A binder to this site on the plant GTP-binding protein SAR1A had to cover aromatic and aliphatic side chains scattered among charged helical residues, while also satisfying the polar groups of the adjoining loops. All structures and binding effects described here were computed rather than measured, and may be in error.

Target sequence: MKVDAVVYLVDSCDKERFAESKKELDALLSDEALTNVPFLILGNKIDISYAASEDKLRYSLGLTNFTTGKGKVNLADSNVRPLEVFMCSIVRKMGYGDGFKWLSQYIK

Starting antibody Fv: VH: EVQLVESGGGLVQPGGSLRLSCAASGYTFDDYYVNWVRQAPGKGLEWVGRIGTKFDFIQYSGKFKGRFTISADTSKNTAYLQMNSLRAEDTAVYYCARSSIDNPGVFEVWGQGTLVTVSS VL: DIQMTQSPSSLSASVGDRVTITCRSSQSILLLNTKRYLEWYQQKPGKAPKLLIYKASNLQSGVPSRFSGSGSGTDFTLTISSLQPEDFATYYCFQASPISSTFGQGTKVEIK

A model of the two together, with the target as the first chain:
């Protein structure tokens, strides 16, 4: 079965689990089957006032300066695996649409 | 002047424990990683792990899991390496080194090192 | 963990020689979006290591221009264009990423 993308969901309110979320994400990032597969990380539950900021989530997952940018990415550099963090609320139906729009530019 | 000073090394018996300190000065502690790197006598460098205190990030080399713990006290601008269940092969000079979060492998500033000897 | 293998493990050279040291990763660092996070360090006996090259090819401030770095993917090279007496040392490559960080085993450069 061919995988076209990874969508990785994190509860932005459950900061105690960020270390475990990083461990699970690292396993996916290290998987040879996913070498050229784009990664969309969704920080969920932004509707809750104490949810972690995007910056804190990036830092806690070890993704600071590892992400490839939310704008249009030039694929002329074949050495770059697309990876980004988008903050969202599934219950409020907010934010993930932008994430999937971003992701769609890398799926063929 | 940016400085890192390691301390806490010494002689310890196998199975023992030791806590190393890395006292930092001359910069904003939360803005950088502190890395621990060791070197056994006559051997190469080994990265042990790093800590970033801005949002509580710690990363370890898989080689040392379960025995070594990295921590920090930001009020003292100090990082720590807690070493438990020490073995003879843990005998080494232990360095701390600073890196930016944007360039985590760029160790621009190093301490002088502190020697840990694990021997009967 | 990614392994970084340096070649050669040691070499003898004369002042003025061109010296080349290679570093090979066990896995393409492209998998980790980290192809530019490879560093080179110099270490003299009894001293802490000194940064020479960062992001594979950028010369650190204060490092002589005879040092250069190149490479991508799994293969990286440190070159000393004309070896000087103060360059006799051990050289290490280092890879850092969100997933893992690893030194190569080192290359000792000795005077012939």
């Amino acid at each position: 079965m061919k995988v076209d993308a990874v969508v990785y969901l994190v509860d932005s309110c459950d900061k105690e689990r960020f270390a475990e979320s990083k461990k699970e994400l690292d396993a996916l990032l290290s998987d040879e089957a996913l070498t050229n597969v784009p990664f969309l990380i969704l920080g969920n539950k932004i509707d809750i006032s104490y949810a972690a900021s995007e910056d804190k989530l990036r830092y806690s997952l070890g993704l600071t300066n590892f992400t490839t940018g939310k704008g249009k990415v030039n694929l002329a550099d074949s050495n770059v695996r697309p990876l980004e963090v988008f903050m969202c609320s599934i219950v409020r139906k907010m934010g993930y649409g932008d994430g999937f729009k971003w992701l769609s530019q890398y799926i063929k | 002047e940016v400085q890192l000073v390691e301390s806490g090394g010494g002689l310890v018996q196998p199975g023992g424990s030791l806590r190393l300190s890395c006292a930092a000065s001359g910069y904003t502690f939360d803005d950088y990683y502190v890395n621990w790197v060791r070197q056994a006598p006559g051997k190469g460098l080994e990265w042990v792990g790093r800590i970033g205190t801005k949002f509580d990030f710690i990363q370890y080399s898989g080689k040392f899991k379960g025995r070594f713990t990295i921590s920090a006290d930001t009020s003292k601008n100090t990082a720590y390496l807690q070493m438990n269940s020490l073995r003879a092969e843990d005998t080494a000079v232990y360095y701390c080194a600073r890196s930016s979060i944007d360039n985590p492998g760029v160790f621009e500033v190093w301490g002088q090192g502190t020697l840990v000897t694990v021997s009967s | 963990d990614i392994q970084m293998t340096q070649s050669p493990s040691s070499l003898s050279a004369s002042v003025g020689d061109r010296v080349t040291i290679t570093c090979r990763s066990s896995q393409s660092i492209l998998l980790l979006n980290t192809k530019r996070y490879l560093e080179w360090y110099q270490q003299k006996p009894g001293k802490a290591p000194k940064l020479l090259i960062y992001k594979a090819s950028n010369l650190q401030s204060g490092v002589p221009s005879r040092f250069s770095g190149s490479g991508s993917g799994t293969d990286f090279t440190l070159t000393i264009s004309s070896l000087q007496p103060e360059d006799f040392a051990t050289y290490y490559c280092f890879q850092a990423s969100p997933i893992s960080s690893t030194f190569g085993q080192g290359t000792k450069v000795e005077i012939k």

Binder residues carry the prefix H: (heavy chain) or L: (light chain), and target residues have none. Numbering is sequential along each chain.

In the starting model, H:Y33, H:K54, H:F55, H:F57 and H:I101 gathered around the helical residue Y59. L:N33 and L:P98 lay against the loop residue F66, L:Y37 hydrogen-bonded to the N65 backbone, and L:I99 rested on D26 and L29. This design was the first running best.

## Variant 1

Introducing H:F55M/L:L31G gave a steep decline in predicted binding. H:F55 in CDR-H2 had covered D55, K56 and Y59, and L:L31 in CDR-L1 had met T35. No reliable pose emerged, so the cost of losing the ring or loosening the loop could only be surmised.

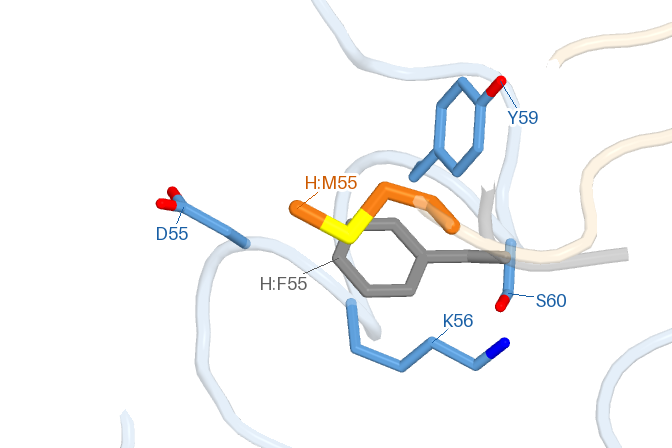
H:F55M beside target D55, K56 and Y59, with the old side chain gray, the new one orange and target residues blue. In every panel, a dashed line is a polar contact in that particular model; a bond that most other predictions lack is treated as absent in the text.

## Variant 2

With H:G52R/H:K54V/H:I101K/L:I99N, the binder was expected to bind far less avidly, and it could not be placed with confidence. Two long cationic side chains near Y59 may have disturbed packing there, while asparagine in CDR-L3 withdrew a hydrophobic partner from L29.

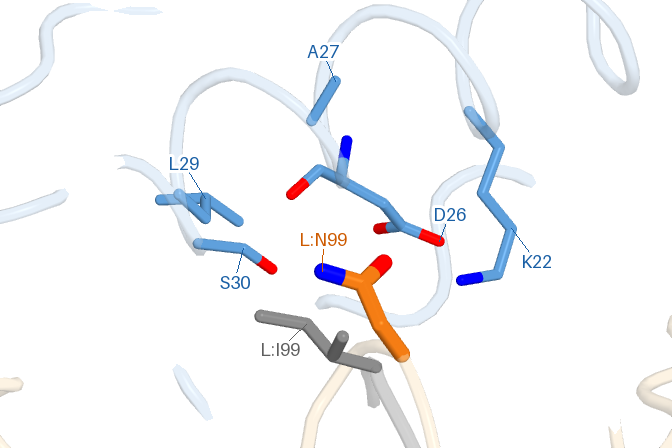
L:I99N, with the variant overlaid on the earlier pose, near target D26, L29 and S30.

## Variant 3

The computed effect of H:G52V/H:F57N/L:L32N was strongly detrimental. The H:F57 ring had spanned K22, Y59, S60 and G62, a surface that asparagine was probably too small to cover. The other two positions had made only marginal contact, and the new geometry remained uncertain.

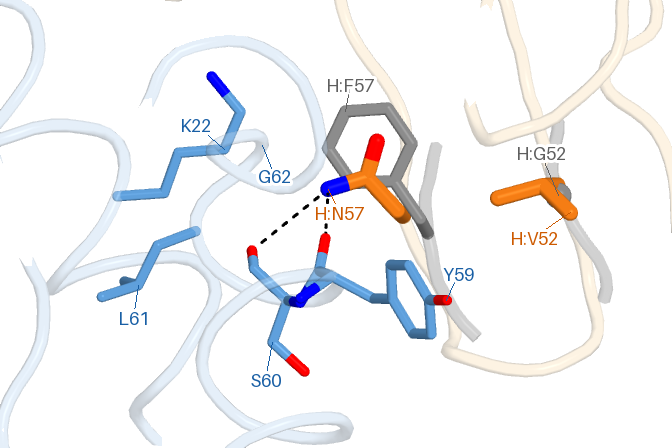
H:F57N and H:G52V with target K22, Y59, S60 and G62.

## Variant 4

Predicted binding with L:T34D/L:I99G worsened greatly, leaving no dependable pose. L:T34 had lacked a consistent partner, so removing the isoleucine from D26 and L29 seemed the likelier cause, although the added charge could also have contributed.

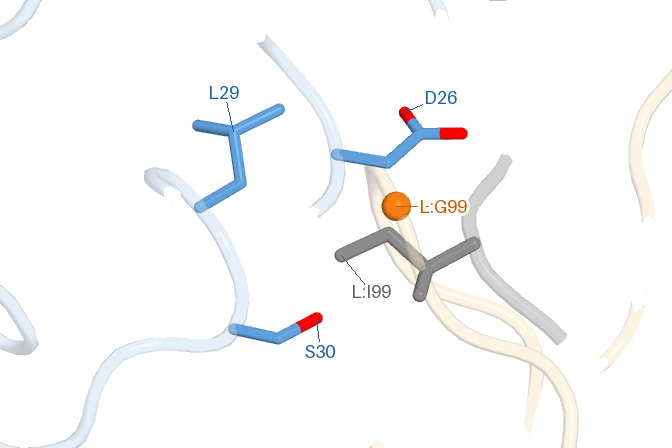
L:I99G with target D26, L29 and S30.

## Variant 5

L:Q27T/L:P98L/L:I99N made for a much worse binder in the prediction. L:Q27 had hydrogen-bonded to E32, and L:P98 had combined F66 packing with a backbone hydrogen bond to K22. The complex was poorly defined, but replacing the rigid proline and its hydrophobic neighbor plausibly reshaped CDR-L3.

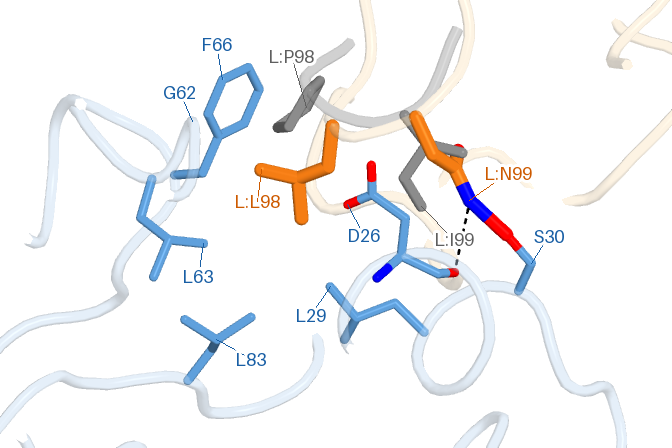
L:P98L and L:I99N with target D26, L29 and F66.

## Variant 6

Taken together, H:Y33T/H:I101L/L:P98K appeared to disfavor modelled binding heavily. The heavy-chain edits altered two partners of Y59, and the lysine put a charge where proline had met F66. Either change could have been costly, and no trustworthy structure was available to distinguish them.

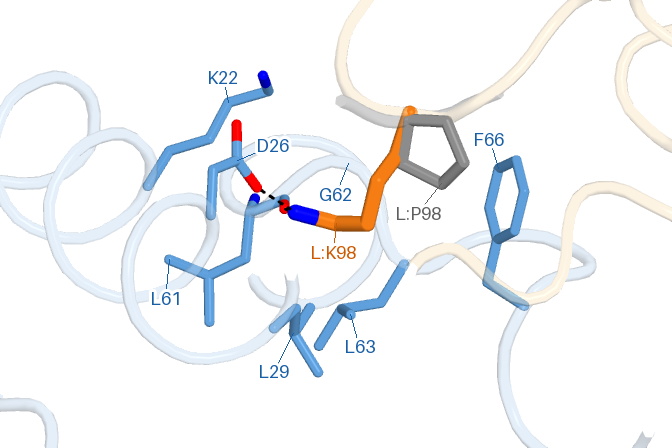
L:P98K with target K22, L29 and F66.

## Variant 7

Introducing H:F55Y/L:L31Q/L:L32F improved predicted binding, and this variant became the running best. H:Y55 retained the aromatic packing on D55, K56 and Y59, L:Q31 reached R81 as well as T35, and L:F32 only grazed the target. Backbone hydrogen bonds formed from H:T53 and H:K54 to Y59, and the one to N65 passed from H:D102 to H:I101. The gain may have reflected this broader settling of the loops.

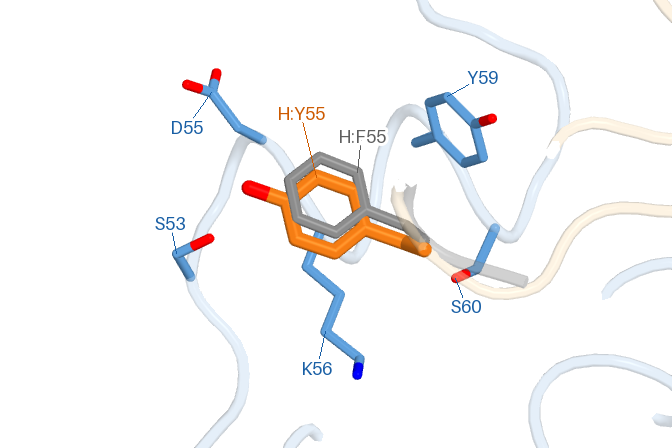
H:F55Y with target D55, K56 and Y59.

## Variant 8

With H:D56P/H:D102E/L:N58S/L:A96L, the binder was predicted to bind more avidly, and all four edits were carried forward. Of the new side chains, only L:L96 made substantial contact, extending onto the F66 ring that alanine had scarcely reached. H:K54 gained a salt bridge to D55, perhaps helped by proline stiffening CDR-H2 and removing a nearby negative charge. H:Y33 and H:P104 gained packing on Y59 and N65, respectively, while CDR-L1 gave up contacts with T35, F66 and V80.

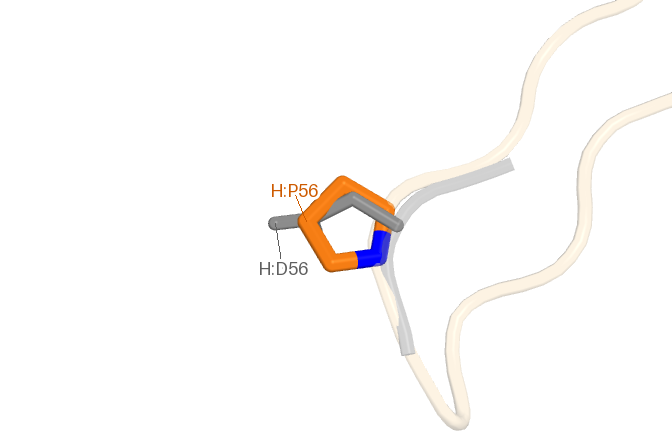
H:D56P, with no target residue close enough to be drawn.

## Variant 9

The effect of H:I101K/L:Y37M on computed binding was detrimental. H:K101 preserved the isoleucine's contacts with Y59 and N65. L:M37 still lay against N65 and F66 but lacked the tyrosine's hydrogen bond to the N65 backbone, a plausible source of the decline. CDR-L1 also traded contacts at N79 for others at T35 and R81.

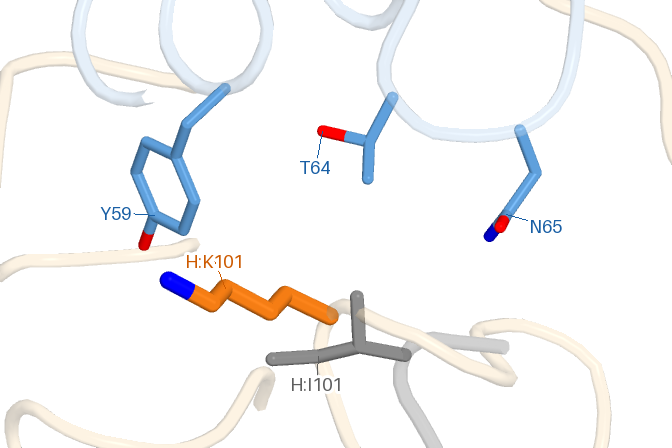
H:I101K with target Y59, T64 and N65.

## Variant 10

Modelled binding with H:F57D/H:E102Y/L:Q31H worsened sharply, and no credible pose was found. A short carboxylate replaced the ring that had covered K22, Y59 and G62, suggesting, as in variant 3, that a small polar group suited this position poorly. The backbone pairing of L:Q31 with N79 may also have suffered.

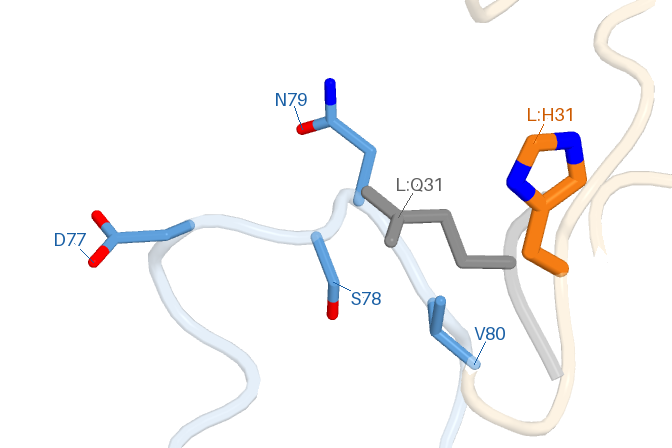
L:Q31H with target D77, S78, N79 and V80.

## Variant 11

Against the target, L:F32D/L:L96G made for a far worse predicted binder. In the running best, both side chains had leaned on F66. The new arrangement was unresolved, but a charge and a glycine would presumably have stripped hydrophobic cover from that ring.

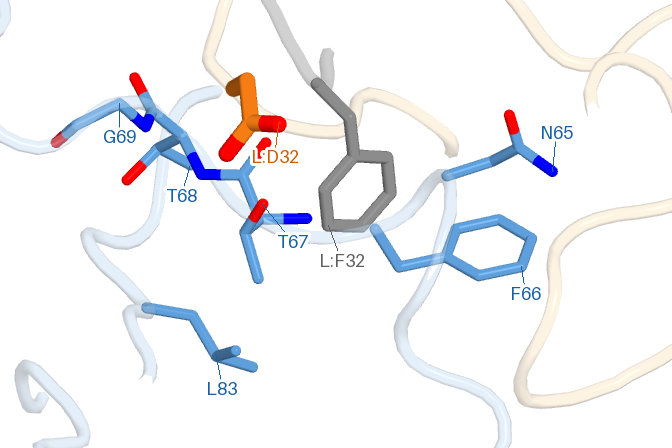
L:F32D, with the variant overlaid on the earlier pose, near target N65, F66 and T67.

## Variant 12

As a set, H:G52S/L:S97L/L:P98L appeared to disfavor computed binding strongly. H:G52 and L:S97 had only brushed Y59 and F66, respectively, whereas L:P98 had sat against F66. Two adjacent leucines may have crowded that ring or distorted CDR-L3, though the model was too uncertain to show it.

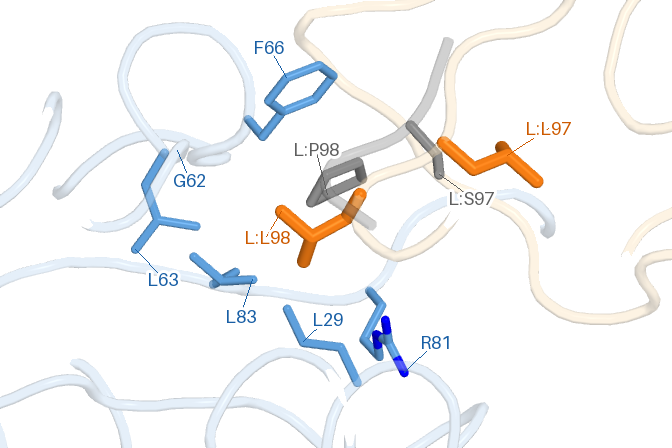
L:P98L and L:S97L, with the variant overlaid on the earlier pose, near target L29, F66 and R81.

## Variant 13

Introducing H:Y33I/H:G52S/L:Y37W/L:P98A brought a large decline in predicted binding, without a well-defined complex. The edits simultaneously removed a ring from Y59, the hydroxyl directed at N65 and the proline beside F66, so no single cause could be assigned.

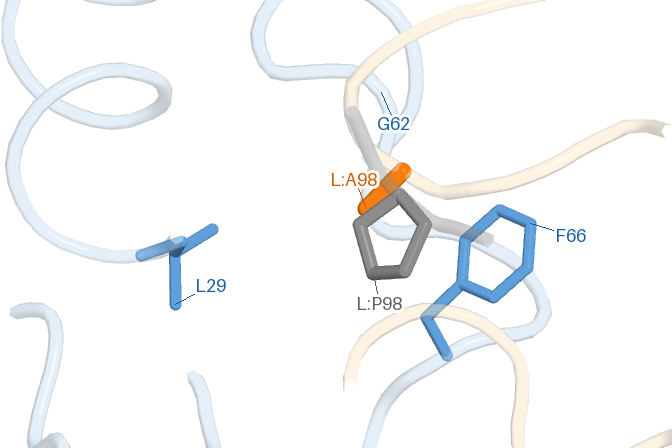
L:P98A with target L29, G62 and F66.

## Variant 14

With H:S99A/L:I99V, the binder was expected to bind more avidly and became the running best. Neither H:S99 nor H:A99 steadily touched the target. L:V99 kept the isoleucine's branched, nonpolar character and its contact with D26, but no longer packed against L29 or S30. The contacts did not explain the improvement.

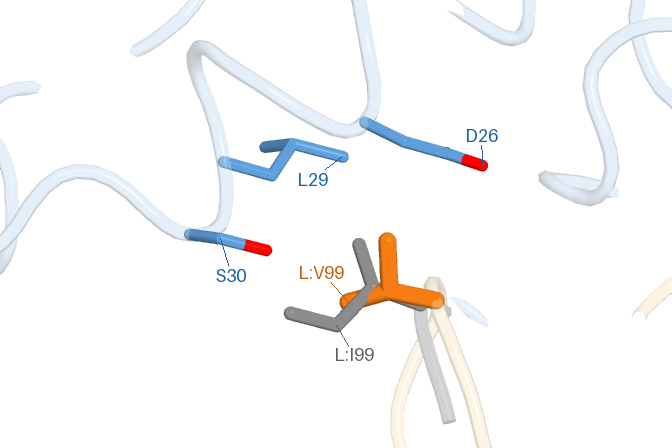
L:I99V with target D26, L29 and S30.

## Variant 15

The predicted effect of L:Q31H/L:F32V was unfavorable. L:H31 exchanged the backbone pairing with N79 for one with R81 and lay against T35 and R81. L:V32 merely skimmed F66 and R81, whereas phenylalanine had covered F66 and T67. These losses apparently outweighed the new contacts, including a hydrogen bond from H:Y55 to D55.

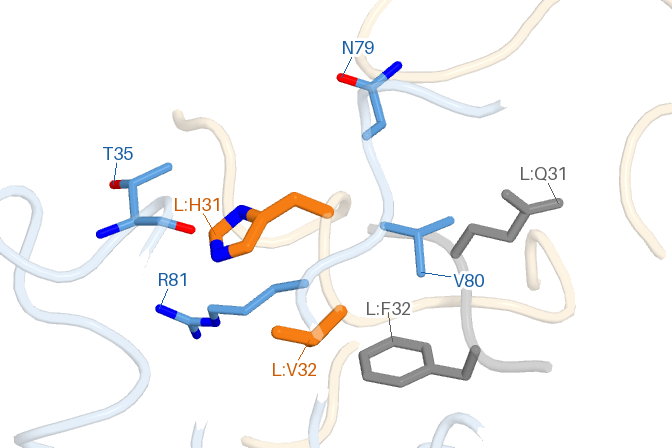
L:Q31H and L:F32V, with the old binder overlaid on the new pose, near target T35, N79 and R81.

## Variant 16

Computed binding with H:Y55F/H:P104F improved, and both edits were kept. H:F55 restored the starting residue and added D55 to the tyrosine's contacts with K56 and Y59. In CDR-H3, H:F104 reached G62 and F66, whereas proline had met N65, plausibly burying more nonpolar surface. L:Q31 gained a hydrogen bond to D77, and the L:N33 backbone paired with that of T67. Meanwhile, H:I101 lost its contacts with Y59 and N65, and L:L96 its packing on F66.

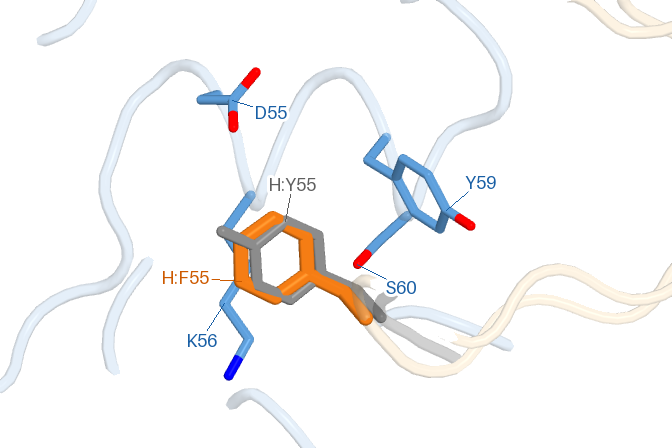
H:Y55F with target D55, K56 and Y59.

## Variant 17

H:F55Y/L:Y37F made for a worse binder in the model. H:Y55 kept its packing and added a hydrogen bond to D55. L:F37 lay on N65 and F66 but lost the bond to the N65 backbone, and CDR-L1 shed contacts with N79 and R81. The parallel with variant 9 implicated the L:Y37 hydroxyl, although neither variant isolated it.

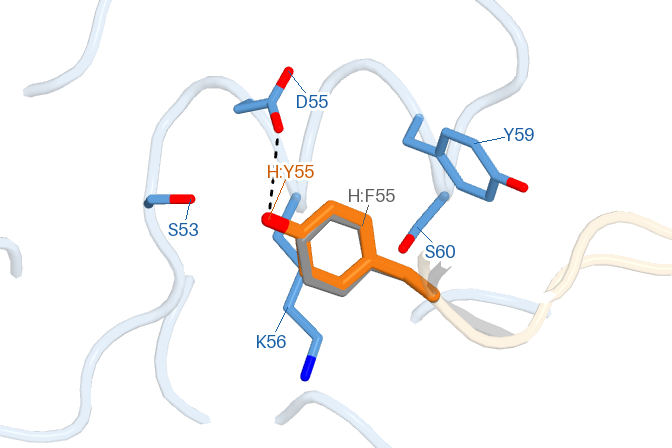
H:F55Y with target S53, D55, K56 and Y59.

## Final design and site preferences

Variant 16 was the best overall and was predicted to bind far better than the start. Its net edits were H:D56P/H:S99A/H:D102E/H:P104F and L:L31Q/L:L32F/L:N58S/L:A96L/L:I99V, and its interface was modelled with confidence.

Final sequences: VH: EVQLVESGGGLVQPGGSLRLSCAASGYTFDDYYVNWVRQAPGKGLEWVGRIGTKFPFIQYSGKFKGRFTISADTSKNTAYLQMNSLRAEDTAVYYCARASIENFGVFEVWGQGTLVTVSS VL: DIQMTQSPSSLSASVGDRVTITCRSSQSILQFNTKRYLEWYQQKPGKAPKLLIYKASSLQSGVPSRFSGSGSGTDFTLTISSLQPEDFATYYCFQLSPVSSTFGQGTKVEIK

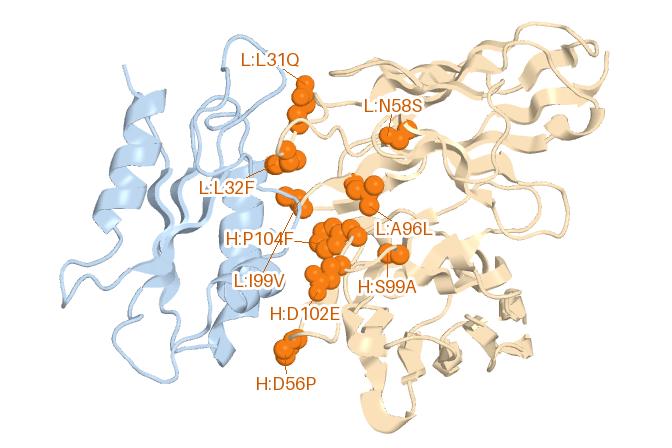
The final complex, with the target pale blue, the binder pale orange and side chains that differ from the start as orange spheres.

The predictions favored hydrophobic enclosure of two target rings. Y59 was held by aromatics at H:Y33, H:F55 and H:F57, with H:K54 alongside forming a salt bridge to D55; tyrosine could also stand in for H:F55. F66 was surrounded by H:F104, L:F32, L:Y37 and L:P98, while a branched aliphatic residue, L:V99 or L:I99, suited D26 and L29. The favored polar contacts often involved the target backbone, with L:Y37 bonding to N65, L:N33 to T67 and L:Q31 to N79, supported by hydrogen bonds from L:S28 to N79 and L:Q31 to D77.

The predictions disfavored variants that put non-aromatic residues in place of these binder rings, removed the L:Y37 hydroxyl, replaced L:P98, enlarged H:G52, or substituted glycine or asparagine for L:I99. Because every variant combined edits, each of these preferences remained an inference.